User: How does a small helical binder hold a site that is itself made of helices, with nonpolar side chains set among serines, glutamines and arginines? The target is a JmjC domain-containing protein from Streptomyces, and the binder has 82 residues.

Target sequence: MTVVAENSIASQFLARLWSAVLPTYMRAEEQQRVAHFVSAFDPAYLERLPLPLKGERSEAQTVALVDDAEFHREVSSDAIEAAYQERRRTRVYEGMDARSDGWYSVTALQLARLARCRVACSMYESSSGDRNIGAHVDQWLGAIVQMRGVKSWTLWPSADGEPQQIITRTGDVLLIPRDIKHEVTTPDYSVHLVFAFMTGQPIG

Starting binder: MTLYEKLEDVVDAIAKLNEPDDDKESAEEYIEKLKKEFKKFEEHYNENHDDDDDDDEEERLKEMLKDLVDLIVKDYKEDFED

In silico complex, binder last:
């Protein structure tokens, strides 16, 4: 562990993430190619990073429980848990970049400076059998970091082509250019972060 | 050797900074290696790009990589001087 990284989770995480994806990031939207960076991080390193799961939230956290295109939002831990138990759905932790108490908010801020665009951060938590977000496109370039477990991705980089199948495991990074249709399944417990780069949208 | 192949040397140097290592002298050594590898990257870029070269992608790559290396070095300097 370098001294640069020892006192700042965000600096260490950012250095590895950005250096790994940078060459592909430059070409991603032009080439319309999904990129999978296997073992970009040591899984043990990621597993030790604090995440605001369950009762570890120090601030109010909006969580969207998602089923296909329907987003049901709750803020209190009790309401989130009750909604989850009523109907098991993927939990999307919104606005992670805006929290005052997280390394992921510092990471998003520094990514925005380095990429010279706005960067949002969200976290997806799923268990096997949870309902999930349906097939969709996003209007931003996504850098996905698999923080825990595994996720199965189906992606359509070309509307007329065969879909691409990718399994992300803890430590992997997935780069998805804007406007590429994709959907996910969760074969086992999974947590991933999404850094959404707003590359084509000036500040409005 | 392409600029992207030279980039891999810089990426490798950054990866070594993130390996578990609590030795202060080792951290200084790795930072100097990072600076050295980035300098080689810049020299390779300069030797293969002149003022008339319109390869904007490689120039942007160099600029973004420089910003990252500068950030890492700055964070190291702040940690060591405390």
């Amino acid at each position: 562990m370098t001294v640069v990284a020892e006192n700042s989770i965000a600096s260490q995480f950012l250095a590895r993430l950005w250096s790994a994806v940078l060459p592909t990031y430059m070409r991603a939207e032009e080439q319309q190619r999904v990129a999978h960076f296997v073992s970009a991080f040591d899984p043990a390193y990621l597993e030790r990073l604090p995440l605001p799961l369950k009762g570890e939230r120090s601030e109010a956290q909006t969580v969207a429980l998602v089923d296909d295109a329907e987003f049901h939002r709750e803020v209190s831990s009790d309401a989130i848990e009750a909604a989850y138990q009523e109907r098991r759905r993927t939990r999307v932790y919104e606005g992670m970049d805006a929290r005052s108490d997280g390394w992921y908010s510092v990471t998003a801020l520094q990514l925005a400076r380095l990429a010279r665009c706005r960067v949002a951060c969200s976290m997806y938590e799923s268990s096997s059998g949870d309902r999930n977000i349906g097939a969709h496109v996003d209007q931003w370039l996504g850098a996905i970091v698999q923080m825990r477990g595994v996720k199965s991705w189906t992606l359509w980089p070309s509307a007329d082509g065969e879909p691409q199948q990718i399994i992300t495991r803890t430590g992997d990074v997935l780069l998805i250019p804007r406007d590429i249709k994709h959907e996910v399944t969760t074969p086992d417990y999974s947590v991933h972060l999404v850094f959404a780069f707003m590359t084509g949208q000036p500040i409005g | 050797m392409t600029l992207y192949e030279k980039l891999e040397d810089v990426v490798d140097a950054i990866a070594k900074l993130n390996e578990p290592d609590d030795d202060k002298e080792s951290a200084e050594e790795y930072i100097e290696k990072l600076k050295k590898e980035f300098k080689k990257f810049e020299e390779h870029y300069n030797e293969n790009h002149d003022d008339d070269d319109d390869d904007d992608e490689e120039e942007r790559l160099k600029e973004m990589l420089k910003d990252l290396v500068d950030l890492i070095v700055k964070d190291y300097k702040e940690d060591f001087e405390d």

Reply: It has to cover the nonpolar surface while giving nearby polar groups suitable partners. Here, binder helices 1 and 3 lie across a patch that includes target W18, L22, P23 and M26. Every structure and outcome we discuss is computed, and no affinity is measured. Each mutant is built on the best design so far, the incumbent, and compared with it.

User: What happens with the binder replacements D22->L and E57->L together?

Reply: Binder D22 is a loop residue with no lasting target contact, while E57, on helix 3, forms a salt bridge with target R27. The pair is predicted to diminish binding. No reliable pose emerges. Losing the charge pair is a plausible cause, but the two effects cannot be separated.

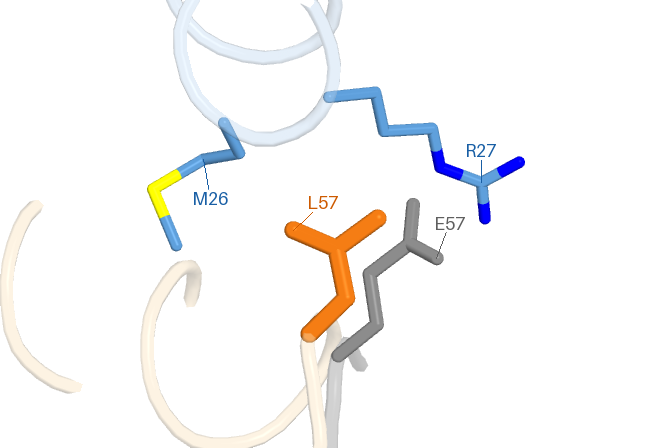
E57->L beside target M26 and R27, with the old side chain gray, the new one orange and target residues blue. These views use one predicted model apiece and draw its polar contacts as dashes; the text follows the consensus of the predictions, so the two can differ.

User: And E19->D?

Reply: Binder E19, in the loop, has no regular partner on the target. Computed binding is essentially unchanged, so the incumbent stays. The shorter aspartate keeps the charge and likewise finds no partner.

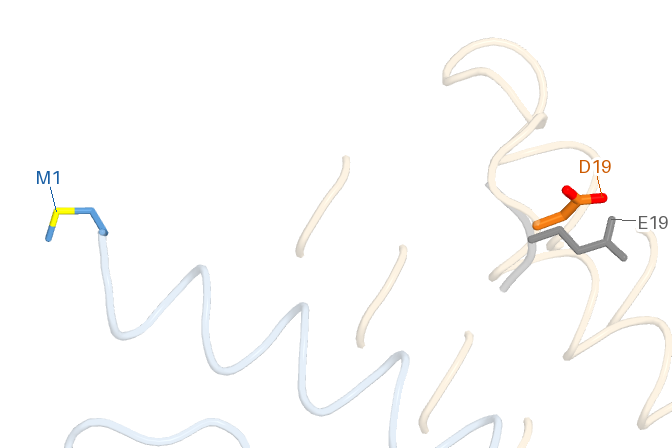
E19->D, with target M1.

User: How about N18->A with R60->V?

Reply: Binder N18, on helix 1, touches target Q12, and R60, on helix 3, lies along target M26. This mutant is a predicted loss. Its placement is uncertain. Both side chains get shorter, so either may fall short of its neighbor.

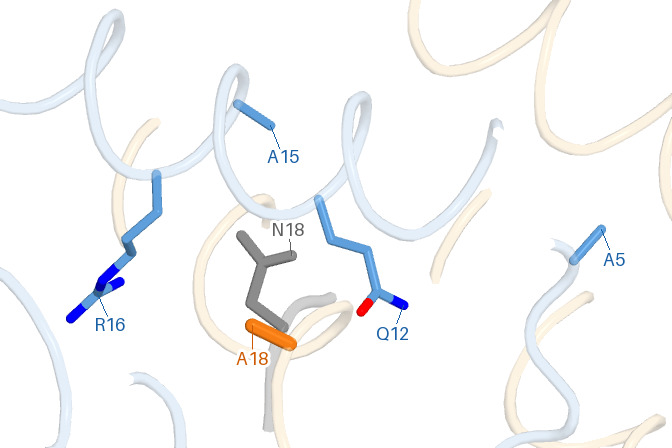
N18->A near target Q12, A15 and R16.

User: What does reversing a charge with D79->K do?

Reply: Binder D79, late in helix 3, does not engage the target. Predicted binding holds level, and the replacement is dropped. The lysine only grazes target Q12, and a salt bridge that appears between binder E63 and target R116 brings no evident benefit.

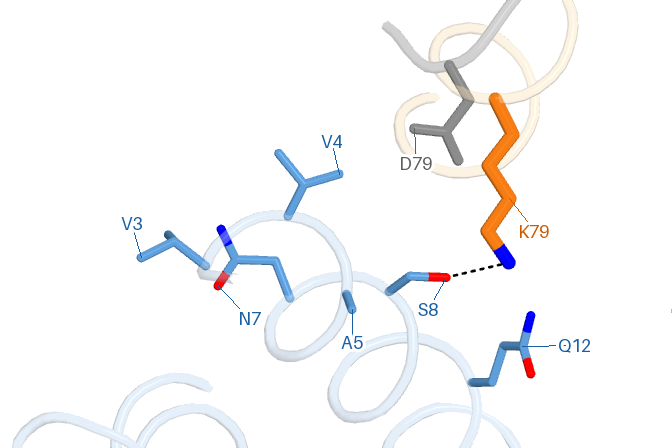
D79->K near target N7, S8 and Q12.

User: What about D21->F?

Reply: Binder D21 is another loop residue with no persistent contact. Computed binding stays about the same. The ring finds no target surface to cover, and binder N18 loses touch with target Q12 at no apparent cost.

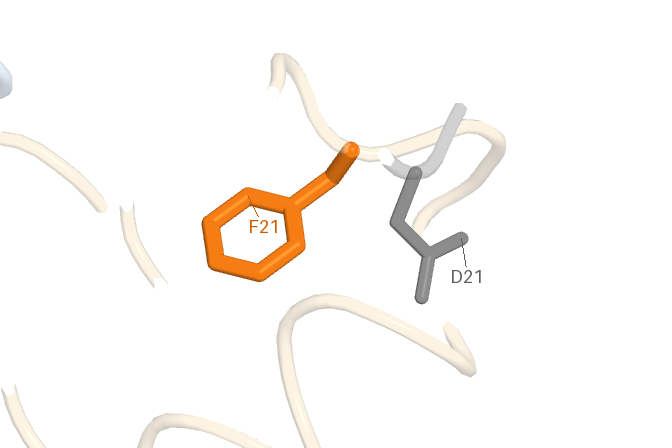
D21->F, with the old binder laid onto the new pose and no target residue close enough to draw.

User: Suppose Y4->F is combined with L61->I.

Reply: Binder Y4, on helix 1, rests against target P23, and L61, on helix 3, against target L22. Computed binding goes down. The complex cannot be placed with confidence, so the cause could be the missing hydroxyl, isoleucine's branching near the backbone, or both.

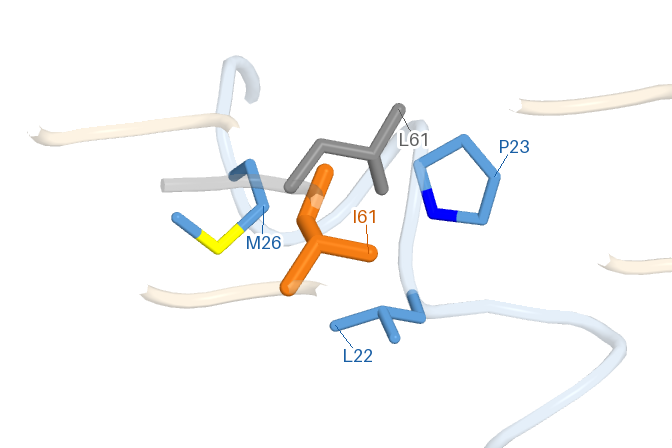
L61->I beside target L22, P23 and M26.

User: And Y4->Q alone?

Reply: This replaces the binder ring that meets target P23, and it is predicted to diminish binding. There is no trustworthy pose to inspect. Aromatic faces stack well on proline, and a flexible glutamine probably makes a poor substitute.

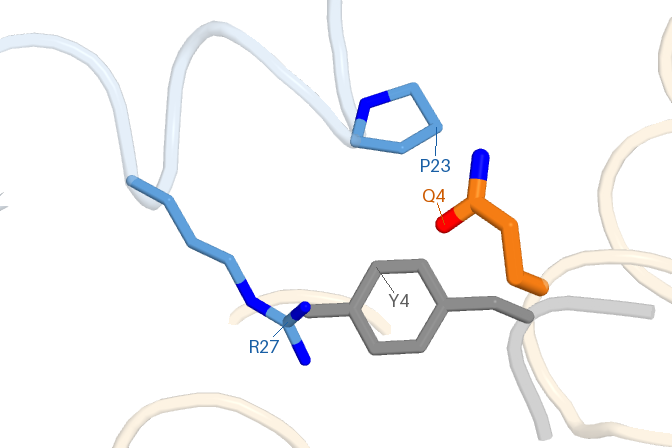
Y4->Q beside target P23 and R27.

User: How does N18->L fare?

Reply: Binder N18 presents a polar amide to target Q12. The result is a predicted gain, and this mutant becomes the incumbent. Leucine settles against target A15 and R16, probably because a nonpolar side chain of this length suits the alanine methyl and the arginine's hydrocarbon stem. Elsewhere, binder E63 pairs with target R116, and binder M64 reaches target A115.

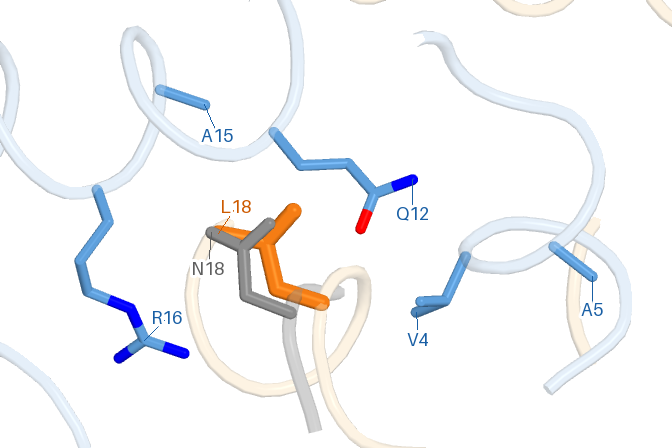
N18->L among target Q12, A15 and R16.

User: What does L61->F do?

Reply: In the incumbent, binder L61 sits against target L22 and M26. Computed binding goes down sharply. No dependable pose is found, but a rigid ring may fit poorly in a space that suits leucine.

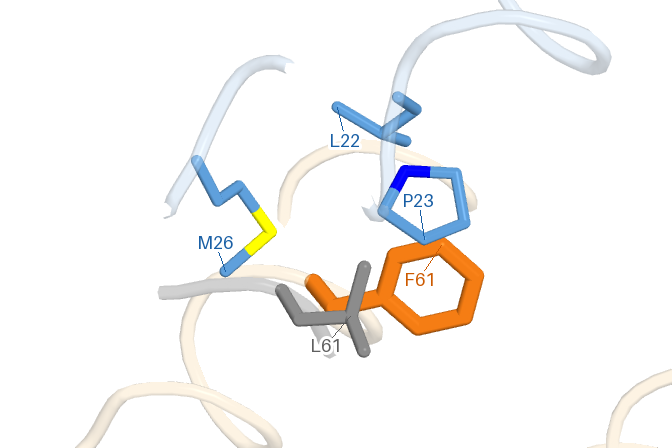
L61->F beside target L22, P23 and M26.

User: And I72->F?

Reply: Binder I72, on helix 3, covers target A15. This is a large predicted loss. The binding arrangement is left unresolved. An alanine lets helices approach closely, so the extra bulk may hold them apart.

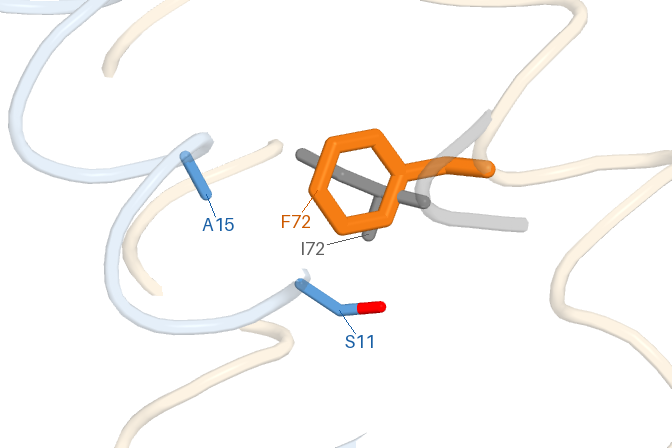
I72->F near target S11 and A15.

User: What about L7->Y?

Reply: Binder L7, on helix 1, touches target P23. The replacement is predicted to boost binding and joins N18->L in the incumbent. Tyrosine lies against target L22 and P23 and hydrogen-bonds to the backbone of target S19, so it likely helps by covering nonpolar surface while satisfying a polar group.

Other contacts adjust too. Binder L61, L71 and D75 pick up packing with target P23, L114 and S11, respectively. The E63 salt bridge lapses, as does the packing of binder M64 with target A115 and binder Y4 with target R27.

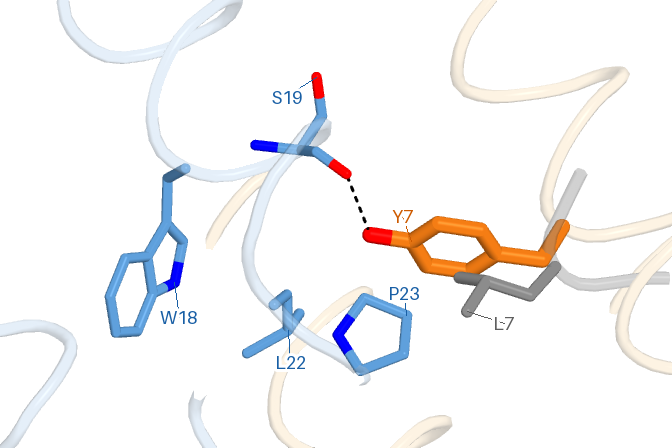
L7->Y among target W18, S19, L22 and P23.

User: What happens with D21->W?

Reply: The binder's loop aspartate still has no target partner. There is no appreciable predicted change, so the incumbent stands. Tryptophan reaches target Q12, and binder L18 meets target Y45, but these peripheral contacts seem to add little.

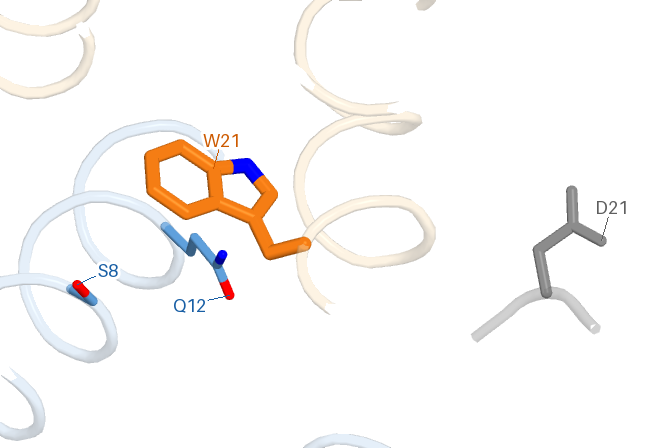
D21->W near target S8 and Q12, with the old binder laid onto the new pose.

User: And E57->L by itself?

Reply: Binder E57 both leans on target R27 and pairs with its charge. Leucine is predicted to diminish binding greatly. It touches target M26 and R27 but cannot form the salt bridge, which suggests that the charge matters more than packing here. Binder Y4 also loses a hydrogen bond to target R27, and binder L61 parts from target P23.

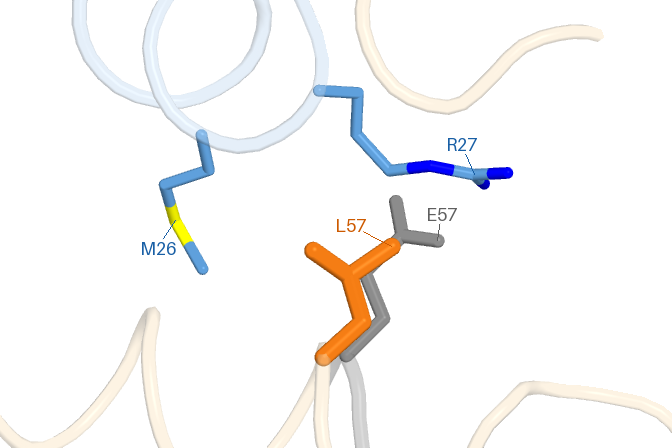
E57->L beside target M26 and R27.

User: How about A15->Q with L71->F?

Reply: Binder A15, on helix 1, only brushes target R16, while L71, on helix 3, contacts target L14, Q110 and L114. Computed binding goes up, and both replacements enter the incumbent. The glutamine makes no lasting contact, and the phenylalanine lies against target S11, L14 and Q110. Binder E19 gains a salt bridge with target R16, while binder I14 and D75 lose packing with target A15 and S11, respectively. The ring or the new charge pair could explain the gain, but neither replacement is tested alone.

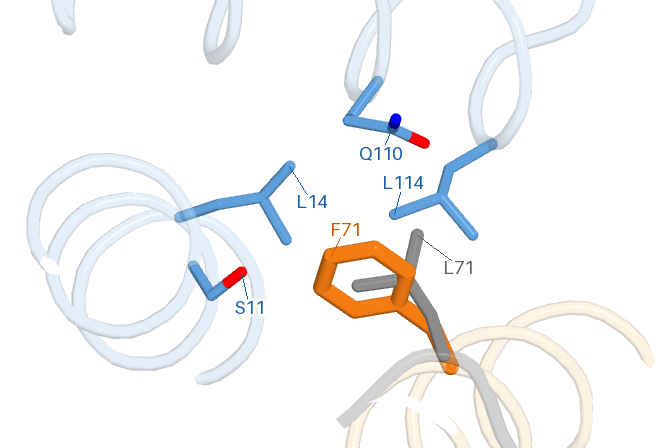
L71->F among target S11, L14, Q110 and L114.

User: What comes of L65->Y with I72->L?

Reply: Binder L65, on helix 3, just skims target L22, and I72 covers target A15. The mutant shows a large predicted loss. The new tyrosine meets target L22 and the leucine keeps target A15, but the binder shifts. Its Y7 loses both target L22 and the backbone hydrogen bond to target S19, and its D75 no longer hydrogen-bonds to target S11. The new ring may crowd Y7 out, though the change at 72 could also contribute.

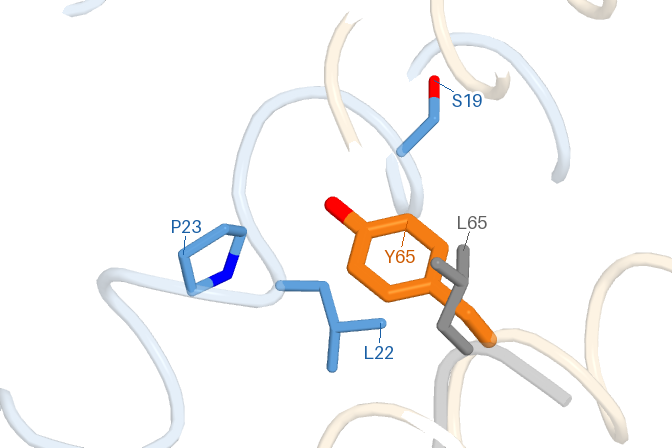
L65->Y near target S19, L22 and P23.

User: And E8->K with L61->F?

Reply: Binder E8, on helix 1, stays clear of the target, while L61 now touches target L22, P23 and M26. Together they are predicted to diminish binding. The lysine finds no partner, and the ring keeps leucine's neighbors. Binder L65 gains contact with target L22, but binder Y4 loses its hydrogen bond to target R27. The ring is the likelier cause, given its earlier predicted loss alone.

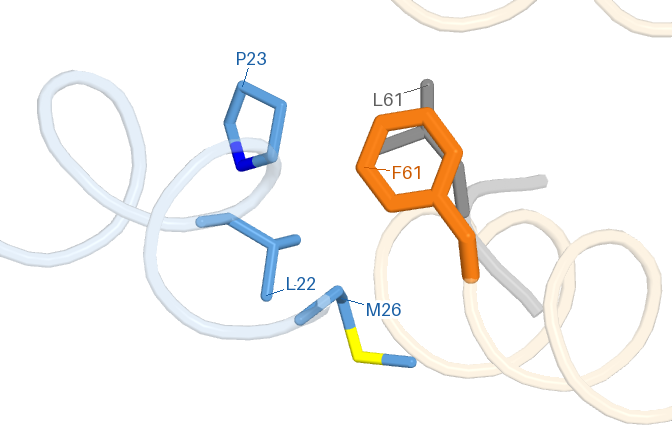
L61->F, from the mutant carrying E8->K, beside target L22, P23 and M26.

User: What if L61->F comes with E78->K?

Reply: Binder L61 has those same neighbors, and E78, on helix 3, has no regular target contact. Computed binding goes down. The lysine remains unengaged, the ring meets the same residues as leucine, and binder I14 and L65 gain contact with target S19 and L22, respectively. These contacts do not explain the loss, though every mutant with phenylalanine at 61 fares worse, which points to shape.

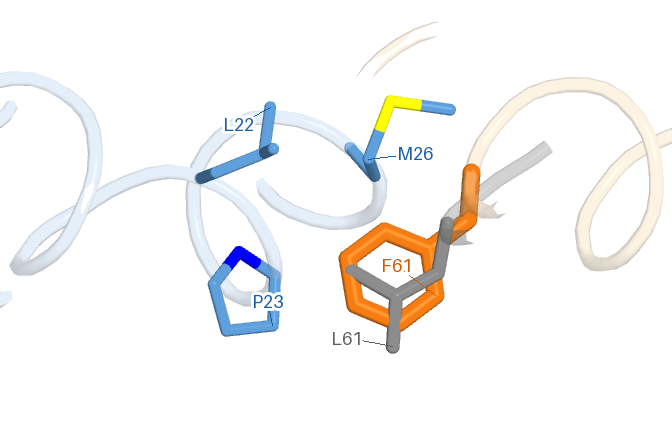
L61->F, from the mutant carrying E78->K, beside target L22, P23 and M26.

User: Which design comes out best overall?

Reply: The incumbent carrying L7->Y, A15->Q, N18->L and L71->F. It is a large predicted gain over the start, and its interface is modelled with confidence.

Final binder: MTLYEKYEDVVDAIQKLLEPDDDKESAEEYIEKLKKEFKKFEEHYNENHDDDDDDDEEERLKEMLKDLVDFIVKDYKEDFED

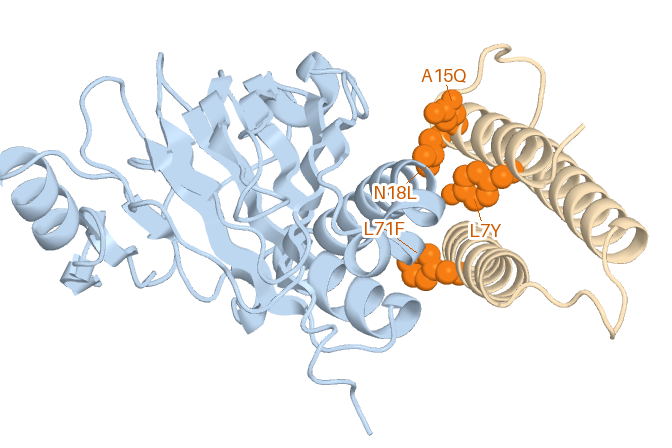
The whole final complex, with the target pale blue, the binder pale orange and side chains that differ from the start as orange spheres.

User: So what does this target want from a binder?

Reply: The predictions favor a closely fitted nonpolar core with specific polar partners around it. On binder helix 1, that means tyrosines at 4 and 7 against target P23, hydrogen-bonding to target R27 and the S19 backbone, respectively, and leucine at 18 along target R16.

On helix 3, they favor glutamate at 57 for target R27, leucine at 61 against target L22, P23 and M26, and isoleucine at 72 over target A15. Phenylalanine at 71 fits near target L14, though its support comes only alongside glutamine at 15. Binder V11, M64 and L68 fill out the core, and binder E19 and D75 pair with target R16 and S11, but none of these is tested in its final role.

The predictions argue against removing the acid at 57, replacing the ring at 4 with glutamine, putting phenylalanine at 61 or 72, or combining tyrosine at 65 with leucine at 72. Aromatics at loop position 21 and lysine at 79 bring no predicted benefit.